An isoleucine on a strand lay at the heart of this binding site, with a phenylalanine nearby and charged side chains around the rim. The target was a bacterial gamma carbonic anhydrase family protein, and the binder a helical miniprotein of 68 residues.

Target sequence: MIYQLGEKKPRIHPTAYIAPSADVIGDVKIGKYSSLWFHTLARGDVHFIRIGNYTNIQDGTMIHVTQKTAPAILGNYITVGHSAVIHGCTIHDYCLIGMGAIILDGAEIGPYTLVAAGSLVPPGFKTEGGVVIMGHPAKIKGPIGEKEKKMIQVGWQHYKENTLFFSQNLSPLSFEEATSQNKDL

Starting binder: NDAEIFELMDIVNEGARRVKTPEQKKTWRELFDLFIEVPINEKDPEKFKELVKQFREKAEELERLFNQ

The predicted pose of the binder on its target:
Amino acid sequence: MIYQLGEKKPRIHPTAYIAPSADVIGDVKIGKYSSLWFHTLARGDVHFIRIGNYTNIQDGTMIHVTQKTAPAILGNYITVGHSAVIHGCTIHDYCLIGMGAIILDGAEIGPYTLVAAGSLVPPGFKTEGGVVIMGHPAKIKGPIGEKEKKMIQVGWQHYKENTLFFSQNLSPLSFEEATSQNKDL
Amino acid sequence: NDAEIFELMDIVNEGARRVKTPEQKKTWRELFDLFIEVPINEKDPEKFKELVKQFREKAEELERLFNQ
Repeated sequence: MIYQLGEKKPRIHPTAYIAPSADVIGDVKIGKYSSLWFHTLARGDVHFIRIGNYTNIQDGTMIHVTQKTAPAILGNYITVGHSAVIHGCTIHDYCLIGMGAIILDGAEIGPYTLVAAGSLVPPGFKTEGGVVIMGHPAKIKGPIGEKEKKMIQVGWQHYKENTLFFSQNLSPLSFEEATSQNKDL
Repeated sequence: NDAEIFELMDIVNEGARRVKTPEQKKTWRELFDLFIEVPINEKDPEKFKELVKQFREKAEELERLFNQ
């Protein structure tokens, strides 16, 4: 559901896909061909959230902010994997955020960075980009390679296509409709 | 307006990909700090216009550094 919170209205580009079970609340702006998948939360109640173009936020990921101190800013061509916590941080273009990663207030993830699945990026952690970071707490493990750059490119291109497909082809089905022809199972 | 906010954000993100020298990085940091203030002041038209002007002047400075 998309919610206004007093005067704070989400502003979403018409080409973006917001899944039926995603919640978008308050001061949130979402750019072209970006997507919020099932059971995602973007809550711009106490600070702003900005999500650029061609950026996908996968199932179960939450985006929140800290009043006065920490907005959430996601650039373009970003993939945020399933069940991540994106809290009061900045993620630059062409990043891949692994599923289950936690990125905390004031962290700045430089462009072309891969954050490994399950990593904890501590408050104020900054990277110039072009690196792989991992661990709990996360540390720079080395430069990003061509394989990882390809994964990033394939990822946002795939979700651009999925955005178009789901926006045009997803329809609700009743339990009765789903079961009416399957009595032989 | 929304188109302008996204334009400024794109300039910041493009800059983050291009910076290499210490002077470029410092100028980019100043640009980023100006950007953060723009959405916070979106409902104050005079402050918003002033911040966007300052941002664009800083972005021109950064572009000159890229072209050296």

Structures and outcomes alike came from computer prediction, with no assay behind them. Each candidate was made from, and compared with, the best design so far, called the template. All substitutions were in the binder.

## Candidate 1

M9L was expected to hurt binding. Met9, on the binder's first helix, had rested against the target's Ile73, whereas leucine only grazed Arg50, Ile73 and Leu74. The shorter, branched side chain probably could not settle as closely onto this surface. The starting design remained the template.

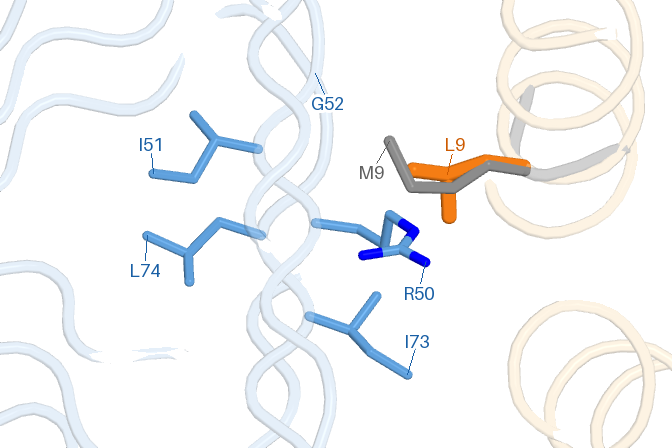
M9L beside target Arg50, Ile73 and Leu74, with the old side chain in gray, the new one in orange and target residues in blue. Here and below, any dashes link polar atoms that lie close in one sampled model; the text goes by what most predictions agree on, which may be fewer bonds.

## Candidate 2

F6R/M9L/D10E/R17H was expected to hurt badly and was dropped. No reliable binding pose emerged. Besides Met9, it altered other first-helix contacts: Phe6 had covered the target's Lys29, Ile30, Gly31 and Gly52, Asp10 had hydrogen-bonded to Asn76, and Arg17 had formed a salt bridge with Asp93. The blame could not be divided among them.

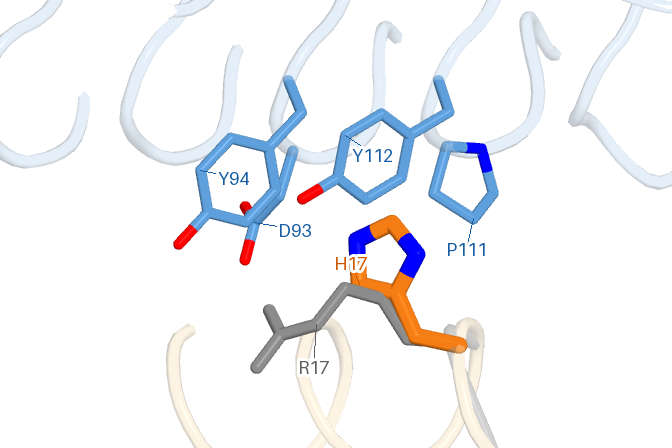
R17H near target Asp93, Tyr94 and Pro111, with the variant laid onto the earlier pose.

## Candidate 3

With N13H, the prediction was that the change would help. On the first helix, Asn13 had hydrogen-bonded to the target's His92 and Asp93. Histidine kept only the bond to His92, but lay against Gly75, His92 and Asp93, so its ring may have filled this space better. The binder's Met9 also reached target Arg50, and its Phe35 met Ile73. This became the template.

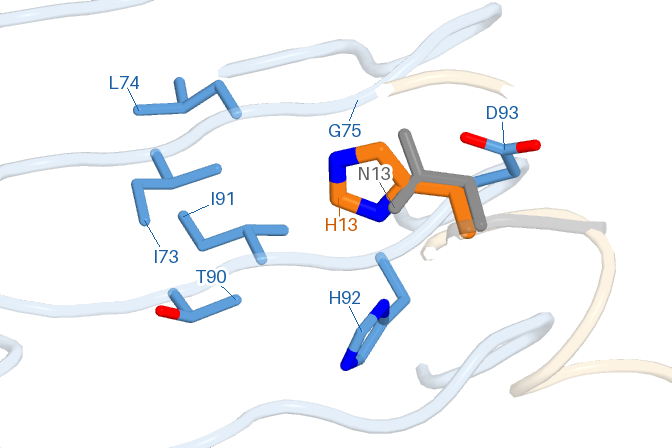
N13H among target Gly75, His92 and Asp93.

## Candidate 4

D2E/F35M/P39K/I40L was expected to hurt severely, and the template stood. The binder's Asp2 had paired with target Arg11 and Lys29. On the second helix, Phe35 had leaned on target Ile73, Pro39 on Phe48, and Ile40 on His47 and Phe48. Lysine might be unwelcome so near the target's Arg50, but without a dependable pose the cause stayed open.

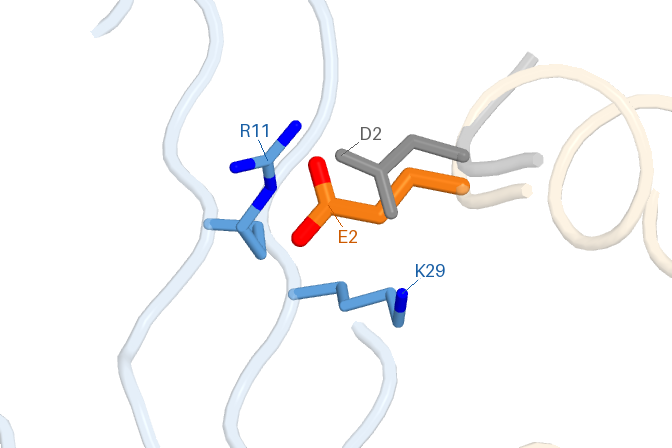
D2E near target Arg11 and Lys29, with the variant superposed on the earlier pose.

## Candidate 5

For D2Q/F6H/P39Q/E42F, the expectation was that it would hurt a great deal. It could not be placed on the target with confidence and was discarded. The binder's Asp2 and loop residue Glu42 had made salt bridges to the target's Arg11, Lys29 and Arg50 cluster. Removing both charges plausibly mattered, though the packing residues Phe6 and Pro39 changed too.

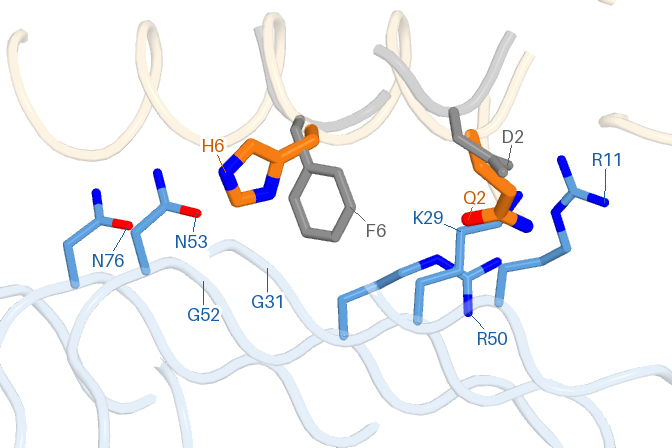
F6H and D2Q near target Arg11, Lys29 and Gly31, with the variant laid onto the earlier pose.

## Candidate 6

F6L/E14R/R17D/F32Y was set aside, being expected to hurt considerably. Its pose was uncertain. Binder position 17 now carried the same charge as its former partner, target Asp93, which suggested repulsion. However, the candidate also altered the binder's Phe6, which had lain on target Lys29, and Phe32, which had lain on Ile73 and Thr90. The binder's Glu14 had made no lasting contact.

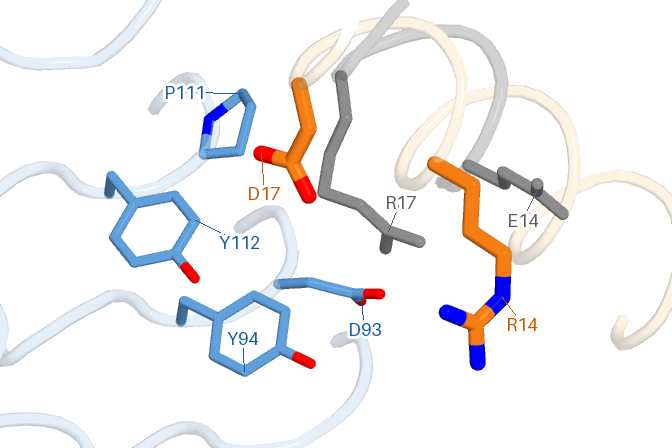
R17D and E14R near target Asp93, Tyr94 and Pro111.

## Candidate 7

V12T/W28Y/I36F/P39W was expected to hurt greatly and was not kept. No trustworthy pose was found. The binder's Trp28 had rested on target His92, while Val12 had no stable contact. Ile36 and Pro39 had both been near target Phe48, where larger rings may have crowded the second helix, although neither was tested alone.

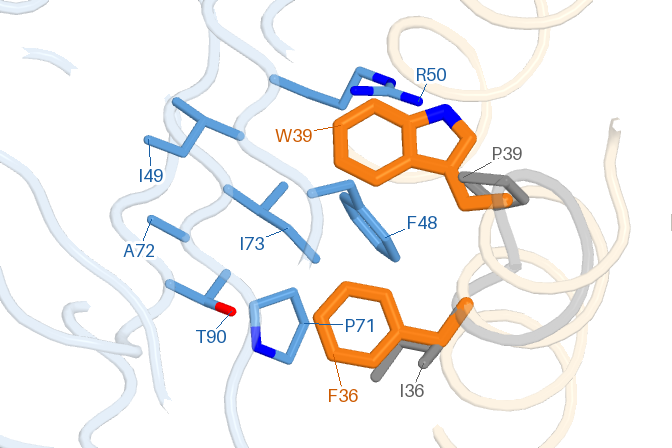
P39W and I36F near target Phe48, Arg50 and Ile73, with the variant overlaid on the earlier pose.

## Candidate 8

D2N, on its own, was expected to hurt sharply. The binder's Asp2 had formed salt bridges with the target's Arg11 and Lys29, and with asparagine the model no longer found a convincing pose. Asparagine has nearly the same shape but no charge, so the negative charge probably anchored this end of the first helix. The template kept Asp2.

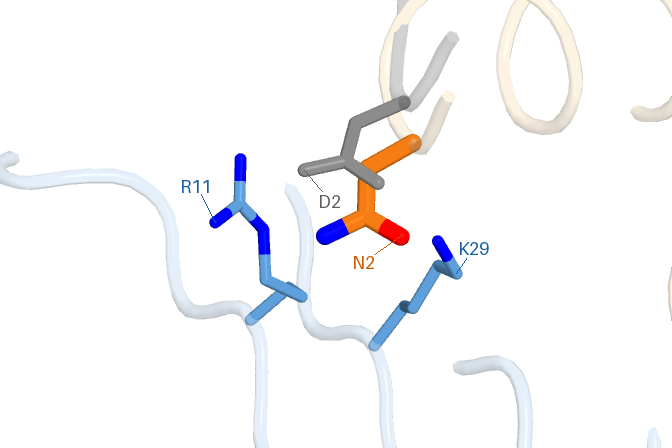
D2N beside target Arg11 and Lys29, with the variant laid onto the earlier pose.

## Candidate 9

P39G was expected to help, and it became the template. Pro39 had sat against the target's Phe48, whereas glycine only brushed Phe48 and Arg50. The binder's Ile40 lost its contact with Phe48, but Ile36 settled onto target Phe48 and Pro71, and Ile5 onto Lys29. Proline constrains a helical backbone, so its removal may have let neighboring side chains find a better fit.

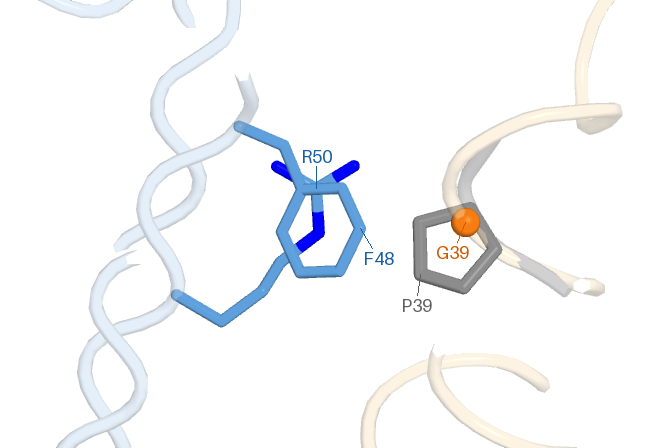
P39G next to target Phe48 and Arg50.

## Candidate 10

M9F was expected to hurt substantially, leaving the template unchanged. The binder's Met9 had contacted target Arg50 and Ile73, and phenylalanine kept both while adding Gly52, Leu74 and Gly75. These broader contacts did not explain the loss. One possibility was crowding with the binder's His13, a helical turn away and also against target Gly75.

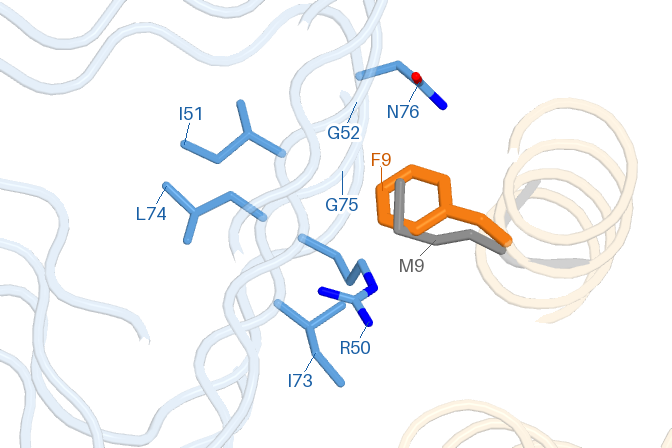
M9F among target Arg50, Gly52, Ile73, Leu74 and Gly75.

## Candidate 11

The combination M9F/H13S/G39N/F55H was expected to help and took over as the template. The binder's Phe9 lay across target Arg50, Gly52, Ile73 and Gly75, while Ser13 gave up the histidine's bond to His92 and only skimmed Gly75, Asn76 and Asp93. Unlike glycine, Asn39 pressed against target Phe48 and Arg50 and hydrogen-bonded to the latter. Position 55, on the third helix, had no steady contact before or after.

The gain came although the binder's Asp10 lost its bond to target Asn76, Ile36 left Pro71, and Arg29 approached the like-charged Lys126. Since M9F alone had been unfavorable, the small serine may have made room for the ring, but no single substitution could be credited.

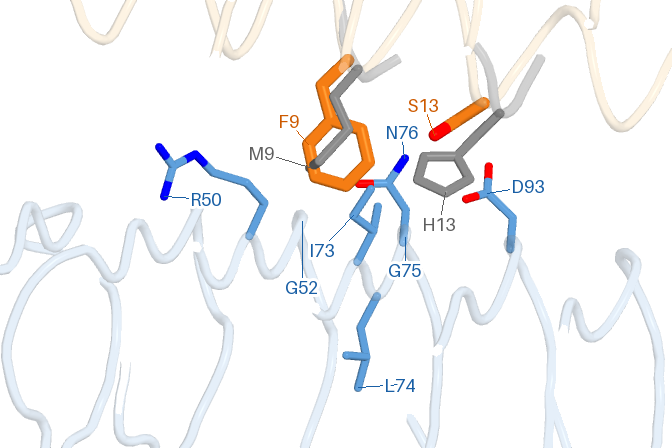
M9F and H13S near target Arg50, Ile73, Gly75 and Asp93.

## Candidate 12

D2L/D10E/S13D/F32Y was expected to hurt heavily and went no further. It gave no credible pose. Losing the binder's Asp2 charge could have been enough, judging by D2N, and Asp13 would also have put an acid near target Asp93. The effects of changing the lightly engaged Asp10, or Phe32 over target Ile73 and Thr90, could not be separated out.

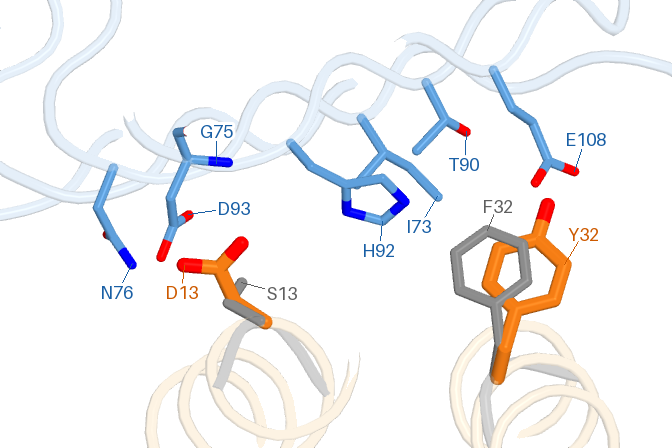
F32Y and S13D near target Ile73, Thr90 and Asp93, with the variant superposed on the earlier pose.

## Candidate 13

I5V/F6I/K25N/W28Y was expected to hurt, so the template was retained. The binder's Val5 still met target Lys29, but Ile6 lost the phenylalanine's hold on Lys29, Ile30 and Gly31. On the second helix, Asn25 gave up the salt bridge to target Glu128, Tyr28 only grazed His92 and Glu108, and Asn39 stopped packing against Arg50. Smaller side chains seemed to leave the edges of the site less well covered.

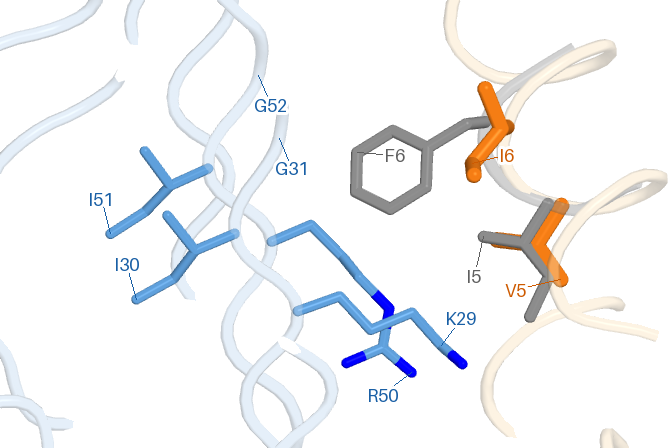
F6I and I5V near target Lys29, Ile30 and Gly31.

## Candidate 14

The prediction for R17V/K25N/F32Y/E42D was that it would hurt, and it was not adopted. The binder's Val17 still touched target Asp93 and Pro111 but lost Tyr94 and the salt bridge, and Asn25 lost Glu128. Asp42, apparently too short, no longer paired with target Lys29 or Arg50, yet stayed near the like-charged Asp27. The binder's Asn39 also stopped packing on Arg50. New hydrogen bonds, from binder Tyr32 to target Thr90 and from binder Asp10 to target Asn53, evidently did not compensate.

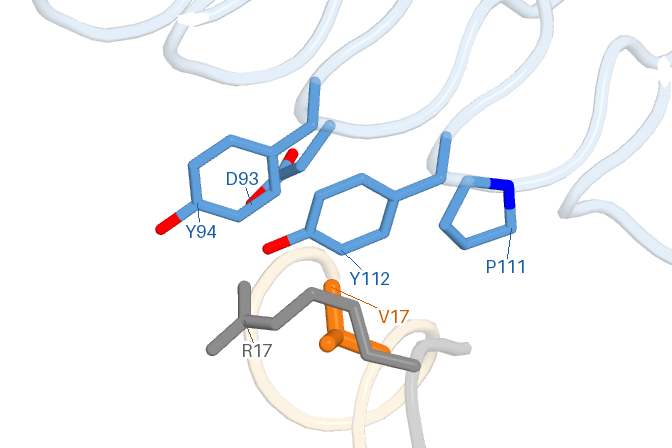
R17V beside target Asp93, Tyr94 and Pro111.

## Candidate 15

R17H/R29Y/F35K/N39Y was expected to hurt markedly and was discarded. The binder adopted a different pose, with no steady contact at position 17. Its Tyr29 lay on target Phe48, Pro71 and Ile73, replacing the arginine's salt bridge to Glu108, and Lys35 grazed Asn76 where phenylalanine had rested on Ile73. Tyr39 moved from target Phe48 and Arg50 to the target's Lys32 and Asn53, making a backbone hydrogen bond with the target's His13. Losing salt bridges while charging a hydrophobic position may have unseated the original arrangement.

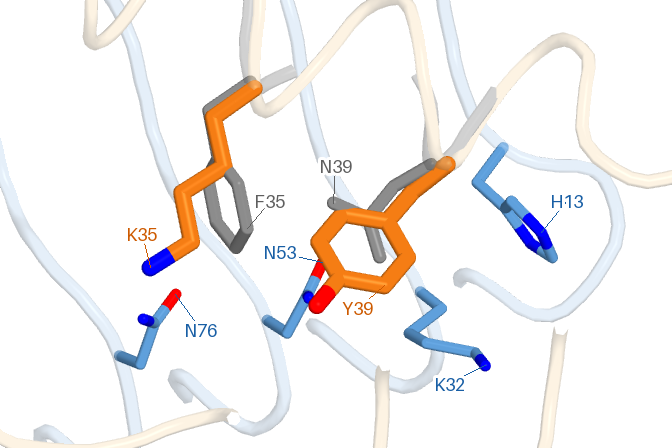
N39Y and F35K near target His13, Lys32, Asn53 and Asn76, with the old binder laid onto the new pose.

## What the target favored

Candidate 11 was the best design overall. It differed from the start by M9F/N13S/P39N/F55H and was predicted to bind far better, with a confidently modelled interface.

Final binder: NDAEIFELFDIVSEGARRVKTPEQKKTWRELFDLFIEVNINEKDPEKFKELVKQHREKAEELERLFNQ

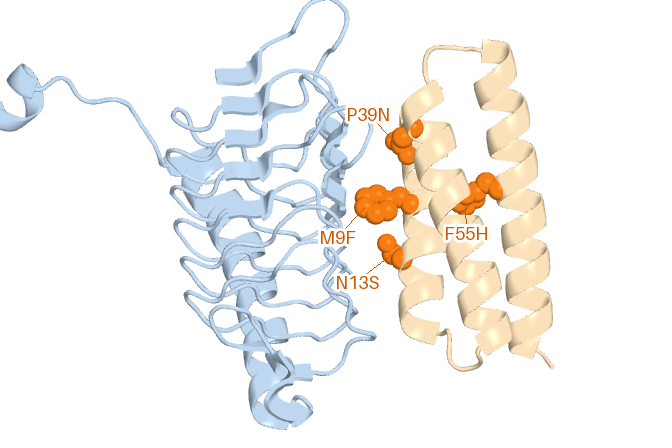
The final complex, with the target in pale blue, the binder in pale orange and side chains that differ from the start as orange spheres.

The predictions favored a hydrophobic center, with the binder's Phe9, Phe32 and Phe35 around target Ile73, and Ile36 and Ile40 on Phe48. Phe9 was favorable only in the set of changes that included Ser13, while histidine at 13 had suited Met9. At binder position 39, glycine was preferred to proline, and the best design used asparagine to hydrogen-bond to target Arg50. The binder's Phe6 covered target Lys29 to Gly31, and Trp28 covered His92.

Around the rim, the predictions favored complementary charges. The clearest case was binder Asp2 against target Arg11 and Lys29. Binder Glu42 paired with target Lys29 and Arg50, Arg17 with Asp93, Lys25 with Glu128, and Arg29 with Glu108, though these were changed only in groups.

The changes to avoid, on these predictions, were neutralizing Asp2, putting leucine at position 9, and introducing Phe9 while keeping His13. Combinations that shortened the charged side chains or shrank the rings at positions 6 and 28 were also disfavored.